# Mutating a minibinder against the peroxide operon regulator

The target was the bacterial peroxide operon regulator, modelled with this sequence: MALNKVFGNIFPMNNLENKKFFSNIKLTNARKSILDLLLDSKRPLSYEDIKNDIVMDKATFYRNITFFEEHKLINSFESNDKKRYFEIKDKEHLHFICDICSNIECIFEKPNFSLKNYKIENIILKGQCKDCNKNG

The starting design was a 68-residue minibinder: QRLRLLRRGRYGPYLFEDEDGNHYLAWMVRKLTPEEAADADDDDEEWYLFEDPNGQRYRAARSALLLQ

Predicted starting complex, target first:
């Protein structure tokens, strides 16, 4: 006999005394397809990386990107190839961009510095990746 | 409002769904202390703190985080 088979013990917590505001979103099938690709990727993706796996045109894609940015669900940034890259917003990681191959890596190490009173949304490191640096 | 786990992102957040089909994206932060979980009715259950991009917090029982 199954307990809580569909909906269970997951509840909002809110220290605001009398009001809980839930930041909910409605995911159309189009938005879900984009979100699923970003959730499964270990690196940021551009439209060019995604376009063949979705069934929407470029304009519709960017309207959905705007929706995700407005709801603070994704980060975007421009890489050395002048393309915008997108990823699920995460609280603690860096990006390394290789100046040779243009590969983008997510680096899950904390930086050895802090900036008080700043809101840092991205830390981008640039240089030569392990593969490009090996040809000393 | 009661939520269920819809999927876990491989490299990050969990996707939750409520009974009305609304979606919520949040990251696991840490396990709750017994004091923070004191008003939960399951005394044998571990509870975890989640936080969404807007700073909204959620608590989730360990059993609700196992995809069935």
């Amino acid at each position: 006999m199954a307990l809580n088979k569909v909906f269970g013990n997951i509840f909002p917590m809110n220290n605001l005394e009398n009001k809980k505001f839930f930041s909910n979103i409605k995911l159309t099938n189009a938005r879900k397809s984009i979100l699923d690709l970003l959730l499964d990727s270990k690196r940021p993706l551009s439209y060019e990386d995604i376009k063949n796996d979705i069934v929407m045109d470029k304009a519709t894609f960017y309207r959905n990107i705007t929706f995700f940015e407005e709801h603070k669900l994704i980060n975007s940034f421009e890489s050395n190839d002048k393309k915008r890259y997108f990823e699920i917003k995460d609280k603690e990681h860096l990006h390394f961009i290789c100046d040779i191959c243009s590969n983008i890596e997510c680096i899950f190490e904390k930086p050895n510095f802090s900036l008080k009173n700043y809101k840092i949304e991205n830390i981008i490191l640039k240089g030569q990746c392990k593969d490009c640096n090996k040809n000393g | 409002q009661r939520l269920r786990l819809l999927r876990r992102g491989r490299y990050g957040p969990y996707l939750f769904e409520d009974e009305d089909g609304n979606h919520y994206l949040a990251w696991m932060v840490r396990k709750l202390t017994p004091e923070e979980a004191a008003d939960a009715d399951d005394d044998d259950e571990e509870w975890y703190l989640f936080e969404d991009p807007n700073g909204q917090r959620y608590r989730a029982a360990r059993s609700a985080l196992l995809l069935q």

The site on the target comprised a short strand from Gly8 to Pro12, helical residues around Asp36 and Leu39, and nearby positions including Phe22, Leu73 and Ile88. The starting design had no reliably predicted position on the target. All structures and binding outcomes here came from computation, not measurement.

Each step mutated the best binder so far, called the reference, and was compared with it. Residues belong to the binder unless identified as the target's.

## 1. Leu3Phe/Glu17Ile/Leu25Gln

Leu3Phe/Glu17Ile/Leu25Gln weakened predicted binding. The mutations lay in the first three strands, but neither design could be placed reliably, so contacts offered no explanation.

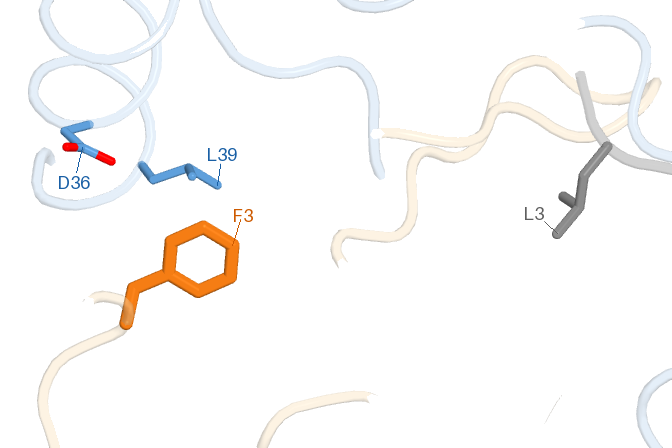
Leu3Phe near target Asp36 and Leu39, with the old side chain gray, the new one orange and target residues blue. Only one of the repeated predictions is pictured each time, with dashes for its possible hydrogen bonds; the description keeps to bonds found in a majority of the models.

## 2. Leu3Met/Asn22Leu

With Leu3Met/Asn22Leu, predicted binding was stronger, and this variant became the reference. A defined complex emerged: Met3 formed a backbone hydrogen bond with target Ile10 and packed against target Ile10 and Pro12, while Leu22, in strand 3, met target Asn24. Flexible, nonpolar methionine plausibly suited the hydrophobic target strand, although neither mutation was tested alone.

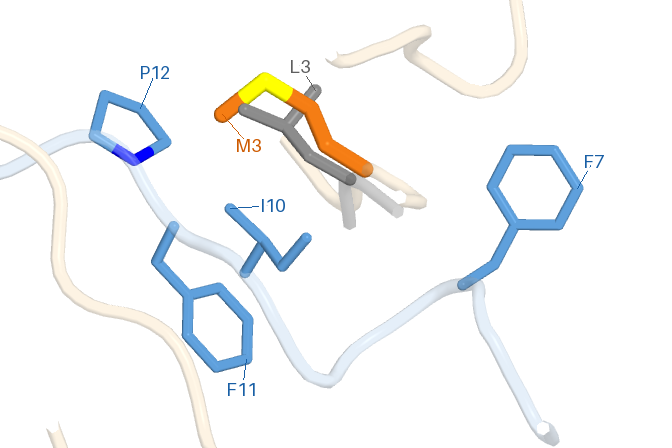
Leu3Met with target Phe7, Ile10, Phe11 and Pro12.

## 3. Trp47Glu

Trp47Glu gave weaker predicted binding. The strand 4 tryptophan had rested against target Asn9 and Phe11, and without it the binder's placement became uncertain. A charged carboxylate was probably a poor substitute for a broad aromatic surface.

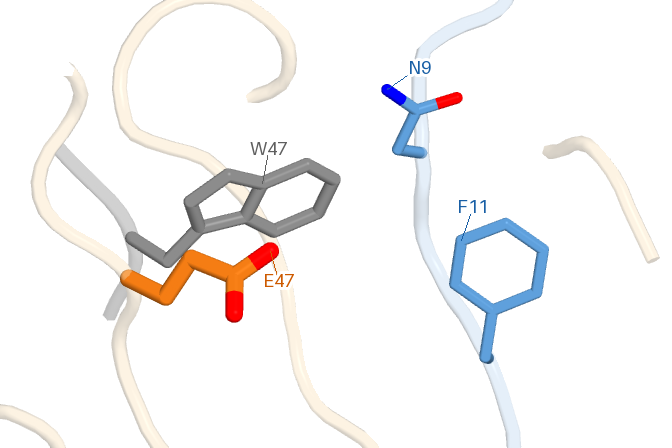
Trp47Glu beside target Asn9 and Phe11.

## 4. Glu17Asp/Arg59Ala/Ala64Met

Predicted binding was far weaker after Glu17Asp/Arg59Ala/Ala64Met. Glu17 had grazed target Phe7, Arg59 in strand 5 had paired with the backbone of target Phe11 and touched target Met13, and loop residue Ala64 had met target Asn9 and Ile10. No dependable complex remained, perhaps through lost packing at 59 or crowding at 64.

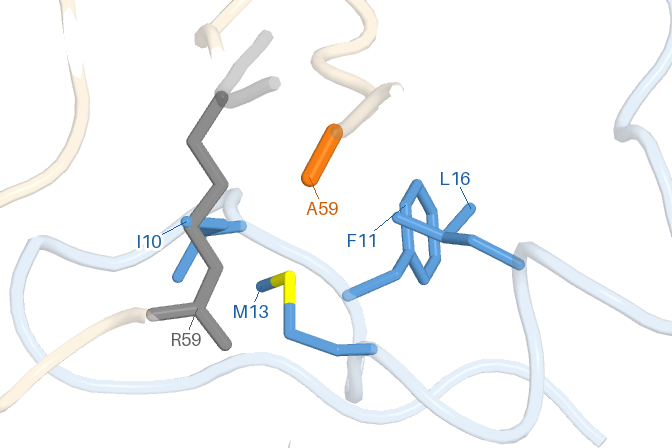
Arg59Ala with target Ile10, Phe11, Met13 and Leu16.

## 5. Arg10Asp/Pro53Glu/Ala64Arg

The loop mutations Arg10Asp/Pro53Glu/Ala64Arg greatly weakened predicted binding and left the docking unresolved. Arg10 had contacted target Leu39 and Asp40, and Pro53 target Lys89. Aspartate may have been repelled by target Asp40, or Arg64 may have been too bulky beside target Ile10.

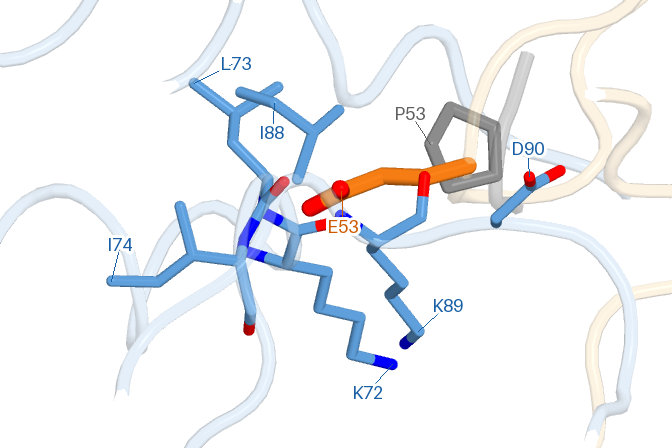
Pro53Glu near target Lys72, Leu73, Ile88 and Lys89.

## 6. Arg4Leu/Arg57Tyr

Arg4Leu/Arg57Tyr was predicted to bind much more weakly, with no clear orientation. Arg4, in strand 1, had lain against target Phe7. Arg57, in strand 5, had shared a backbone hydrogen bond with target Met13 and packed against target Met13 and Leu16. Arginine's long, flexible chain may have mattered at either position.

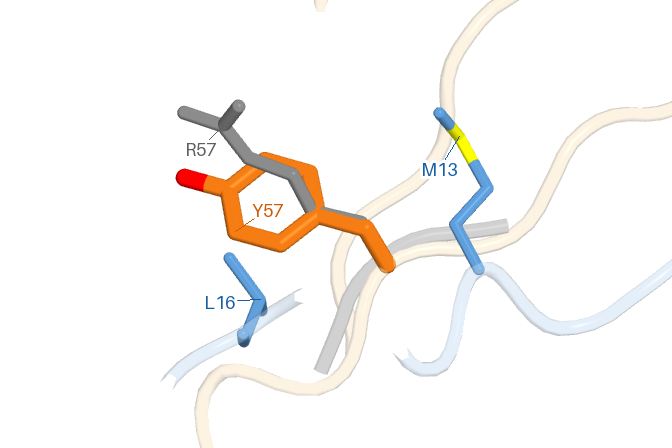
Arg57Tyr beside target Met13 and Leu16.

## 7. Glu17Tyr/Leu22Tyr/Gly55Met

Glu17Tyr/Leu22Tyr/Gly55Met weakened modelled binding. Leu22 had touched target Asn24, while Glu17 had only brushed target Phe7, and Gly55 target Leu16 and Lys19. All three strand residues grew, suggesting crowding, but the new complex was too uncertain to confirm it.

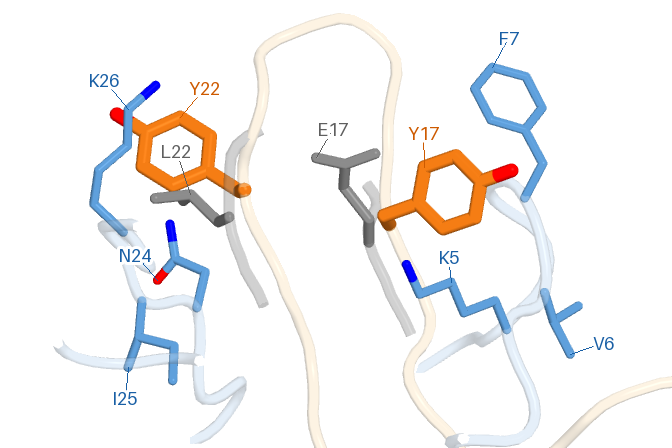
Glu17Tyr/Leu22Tyr with target Lys5, Phe7, Asn24 and Lys26.

## 8. Arg59Met

Arg59Met left predicted binding about the same and was not kept. Methionine preserved the backbone bond to target Phe11 and the contact with target Met13, and added packing against that phenylalanine. Contacts lost elsewhere, including that of Trp27 with target Ile88, may have offset the gain.

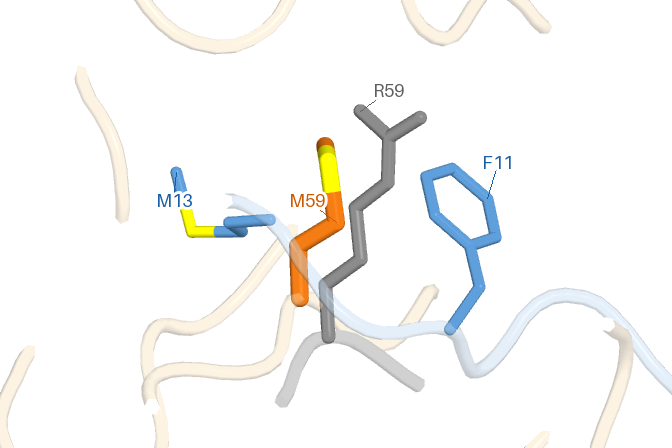
Arg59Met beside target Phe11 and Met13.

## 9. Arg7Ser

Arg7Ser made predicted binding far weaker. From strand 1, Arg7 had formed salt bridges with target Asp36 and Asp40 and leaned on target Leu39. Short, neutral serine presumably could not hold this acidic helix, and the binder no longer had a well-defined placement.

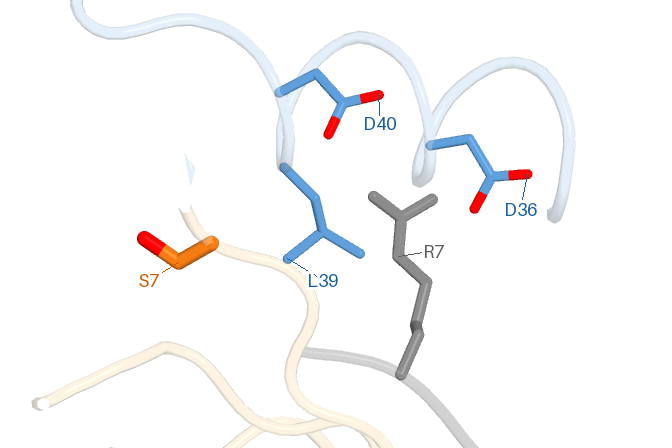
Arg7Ser with target Asp36, Leu39 and Asp40.

## 10. Leu49Glu/Pro53Ser/Arg59Met

Leu49Glu/Pro53Ser/Arg59Met strengthened predicted binding, and all three mutations were carried forward. In strand 4, Glu49 touched target Met13 as leucine had. Position 53 exchanged packing against target Lys89 for a hydrogen bond to the backbone of target Lys72, and Met59 again met target Phe11 and Met13. Because Arg59Met alone had been neutral, the gain probably required at least one of its companions.

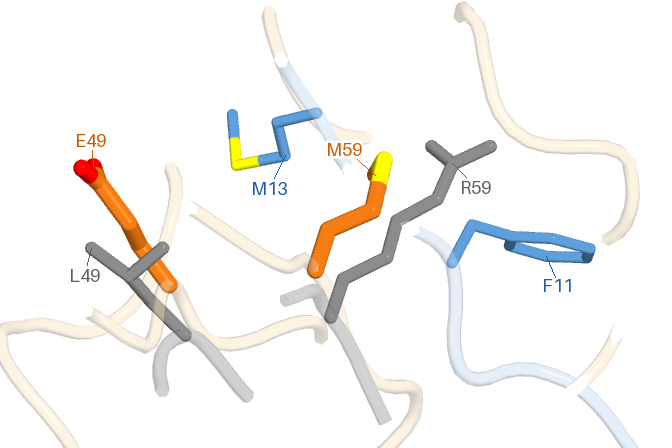
Leu49Glu/Arg59Met near target Phe11 and Met13.

## 11. Arg10Asn/Leu22Asn/Ala26Leu

After Arg10Asn/Leu22Asn/Ala26Leu, predicted binding was essentially unchanged, and the reference stood. The binder shifted: position 10 lost its backbone bond to target Leu39, Asn22 still touched target Asn24, and Leu26 in strand 3 reached target Ile10, which alanine had not. New hydrophobic packing may have balanced the lost hydrogen bonding.

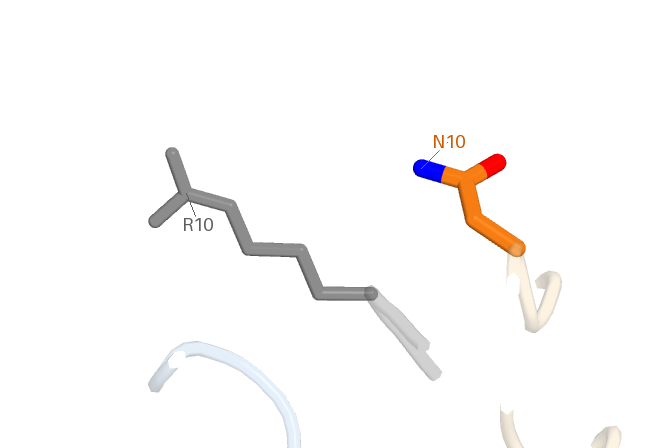
Arg10Asn, with no target residue close enough to draw.

## 12. Pro13Ala/Ala26Leu/Ala61Pro

Pro13Ala/Ala26Leu/Ala61Pro produced stronger predicted binding and a new reference. Contacts at these strand positions did not explain why. Ala13 touched target Leu39 more lightly than proline had, Leu26 made no lasting contact, and Pro61, lacking an amide hydrogen, gave up alanine's backbone bond to target Asn9. The effect may have been indirect, as Gln1 took over the backbone bond to target Ile10 from Met3 and gained packing against target Phe22.

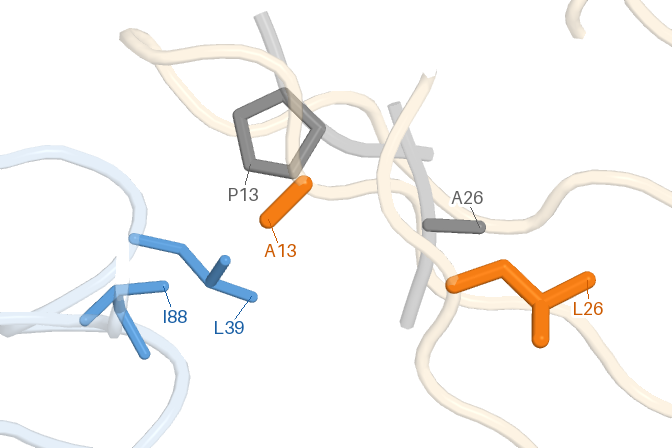
Pro13Ala/Ala26Leu with target Leu39 and Ile88.

## 13. Arg10Asn

Arg10Asn alone made little difference to predicted binding and was set aside. Asparagine kept the backbone bond to target Leu39 and removed a positive charge near target Lys42. It traded packing along target Asp40 to Lys42 for hydrogen bonds to the backbone there, apparently an even exchange.

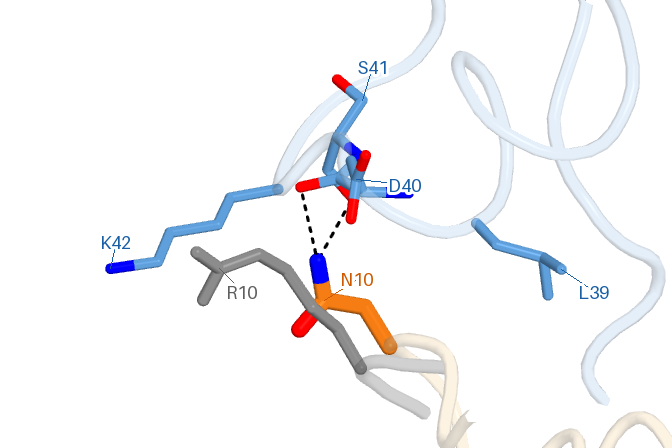
Arg10Asn beside target Leu39, Asp40, Ser41 and Lys42.

## 14. Arg2Asn

Predicted binding held steady with Arg2Asn, so the reference remained. In strand 1, asparagine retained the packing against target Phe7 and added hydrogen bonds to target Gly8 and Asn9. Such bonds replace bonds to water, which may explain their small net effect.

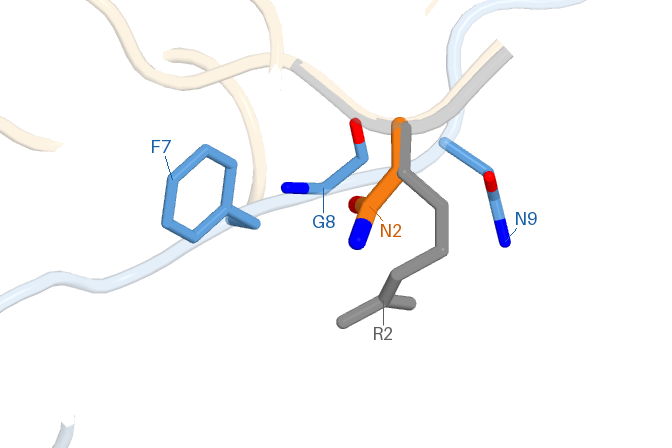
Arg2Asn with target Phe7, Gly8 and Asn9.

## 15. Tyr11His

Tyr11His strengthened predicted binding and was retained. The loop tyrosine had bonded to the backbone of target Lys42 and packed against target Asp90 and Phe108. Histidine instead hydrogen-bonded to target Asp90 and the backbone of target Ser41, while nestling against target Ile88. Its smaller ring, with two nitrogens available for bonding, seemed to match this partly polar patch better.

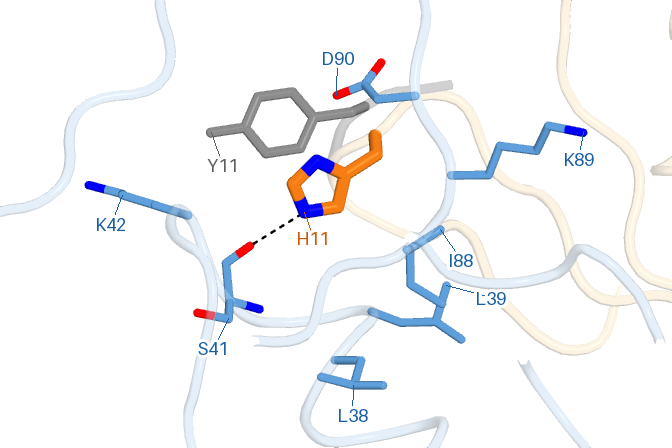
Tyr11His among target Ser41, Lys42, Ile88 and Asp90.

## 16. Tyr24Thr

Tyr24Thr scarcely altered predicted binding and was not adopted. The strand 3 tyrosine had lain along target Phe22, Ser23 and Asn24, whereas threonine hydrogen-bonded to target Asn24. That bond and new contacts elsewhere, such as Leu26 with target Ile10, may have compensated for the missing ring.

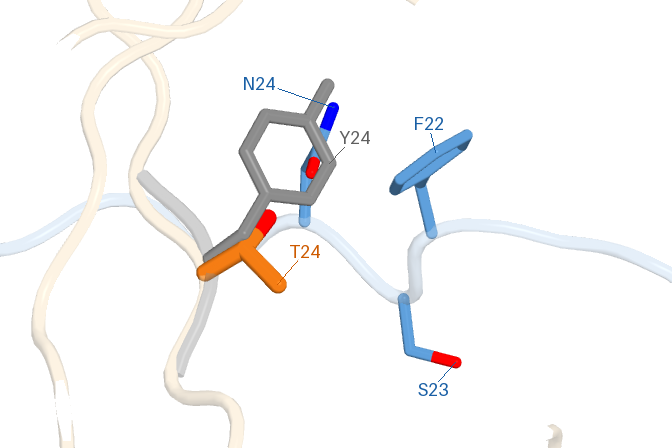
Tyr24Thr beside target Phe22, Ser23 and Asn24.

## 17. Arg10Gly/His11Tyr/Met59Arg

Arg10Gly/His11Tyr/Met59Arg led to weaker predicted binding. Gly10 kept only the backbone bond to target Leu39, Tyr11 bonded to target Glu87 instead of target Ser41 and Asp90, and Arg59 lacked methionine's packing against target Phe11. A salt bridge between Glu17 and target Lys5 also disappeared. Step 15 suggested that removing histidine contributed, although the effects were not separated here.

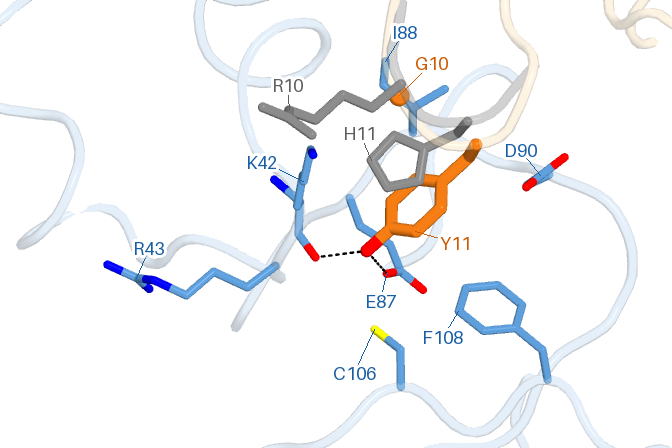
Arg10Gly/His11Tyr near target Lys42, Glu87, Ile88 and Asp90.

## 18. Leu15Phe/Leu26Ile/Ala60Ile

With Leu15Phe/Leu26Ile/Ala60Ile, predicted binding was much weaker. Position 15 still touched target Leu27, position 60 still met target Ile10, and position 26 still had no steady partner, but Glu17 lost its salt bridge to target Lys5. Extra bulk on these strands may have strained the fit, though the contacts did not account for so large a drop.

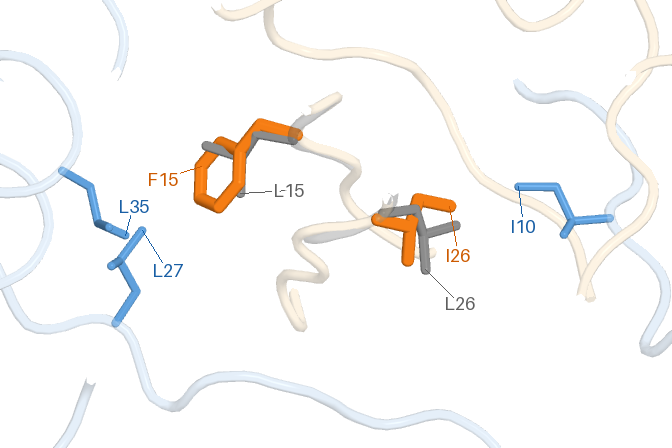
Leu15Phe/Leu26Ile with target Ile10, Leu27 and Leu35.

## The final design and what the target favored

The best design was the reference from step 15: QRMRLLRRGRHGAYLFEDEDGLHYLLWMVRKLTPEEAADADDDDEEWYEFEDSNGQRYMAPRSALLLQ

It carried Leu3Met/Tyr11His/Pro13Ala/Asn22Leu/Ala26Leu/Leu49Glu/Pro53Ser/Arg59Met/Ala61Pro. Its interface was modelled with confidence, and its predicted binding was far stronger than that of the starting design.

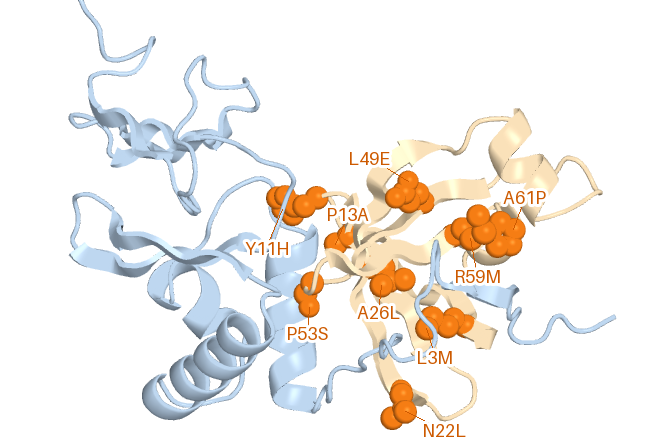
The final complex, with the target pale blue, the binder pale orange and side chains that differ from the start as orange spheres.

The predictions favored a binder that paired its strands with the target's backbone: Gln1, Met3, Arg57 and Met59 along target Gly8 to Met13, and His23 with target Ile25. Nonpolar side chains, including Met3, Phe16 and Trp47, covered target Ile10 and Phe11, while Leu25 and Trp27 met target Leu73.

Single mutations gave the clearest predicted preferences: a long, positive side chain at 7 for the target's acidic helix, a large aromatic at 47 for target Phe11, and histidine over tyrosine at 11 for target Ser41 and Asp90. Positions 2, 10, 24 and 59 each tolerated a quite different residue.

The predictions argued against serine at 7 and glutamate at 47. Less firmly, because the mutations came in groups, they also disfavored replacing Arg4, Glu17 or Arg57, placing an acid at 10, and adding bulk at 15, 60 or 64.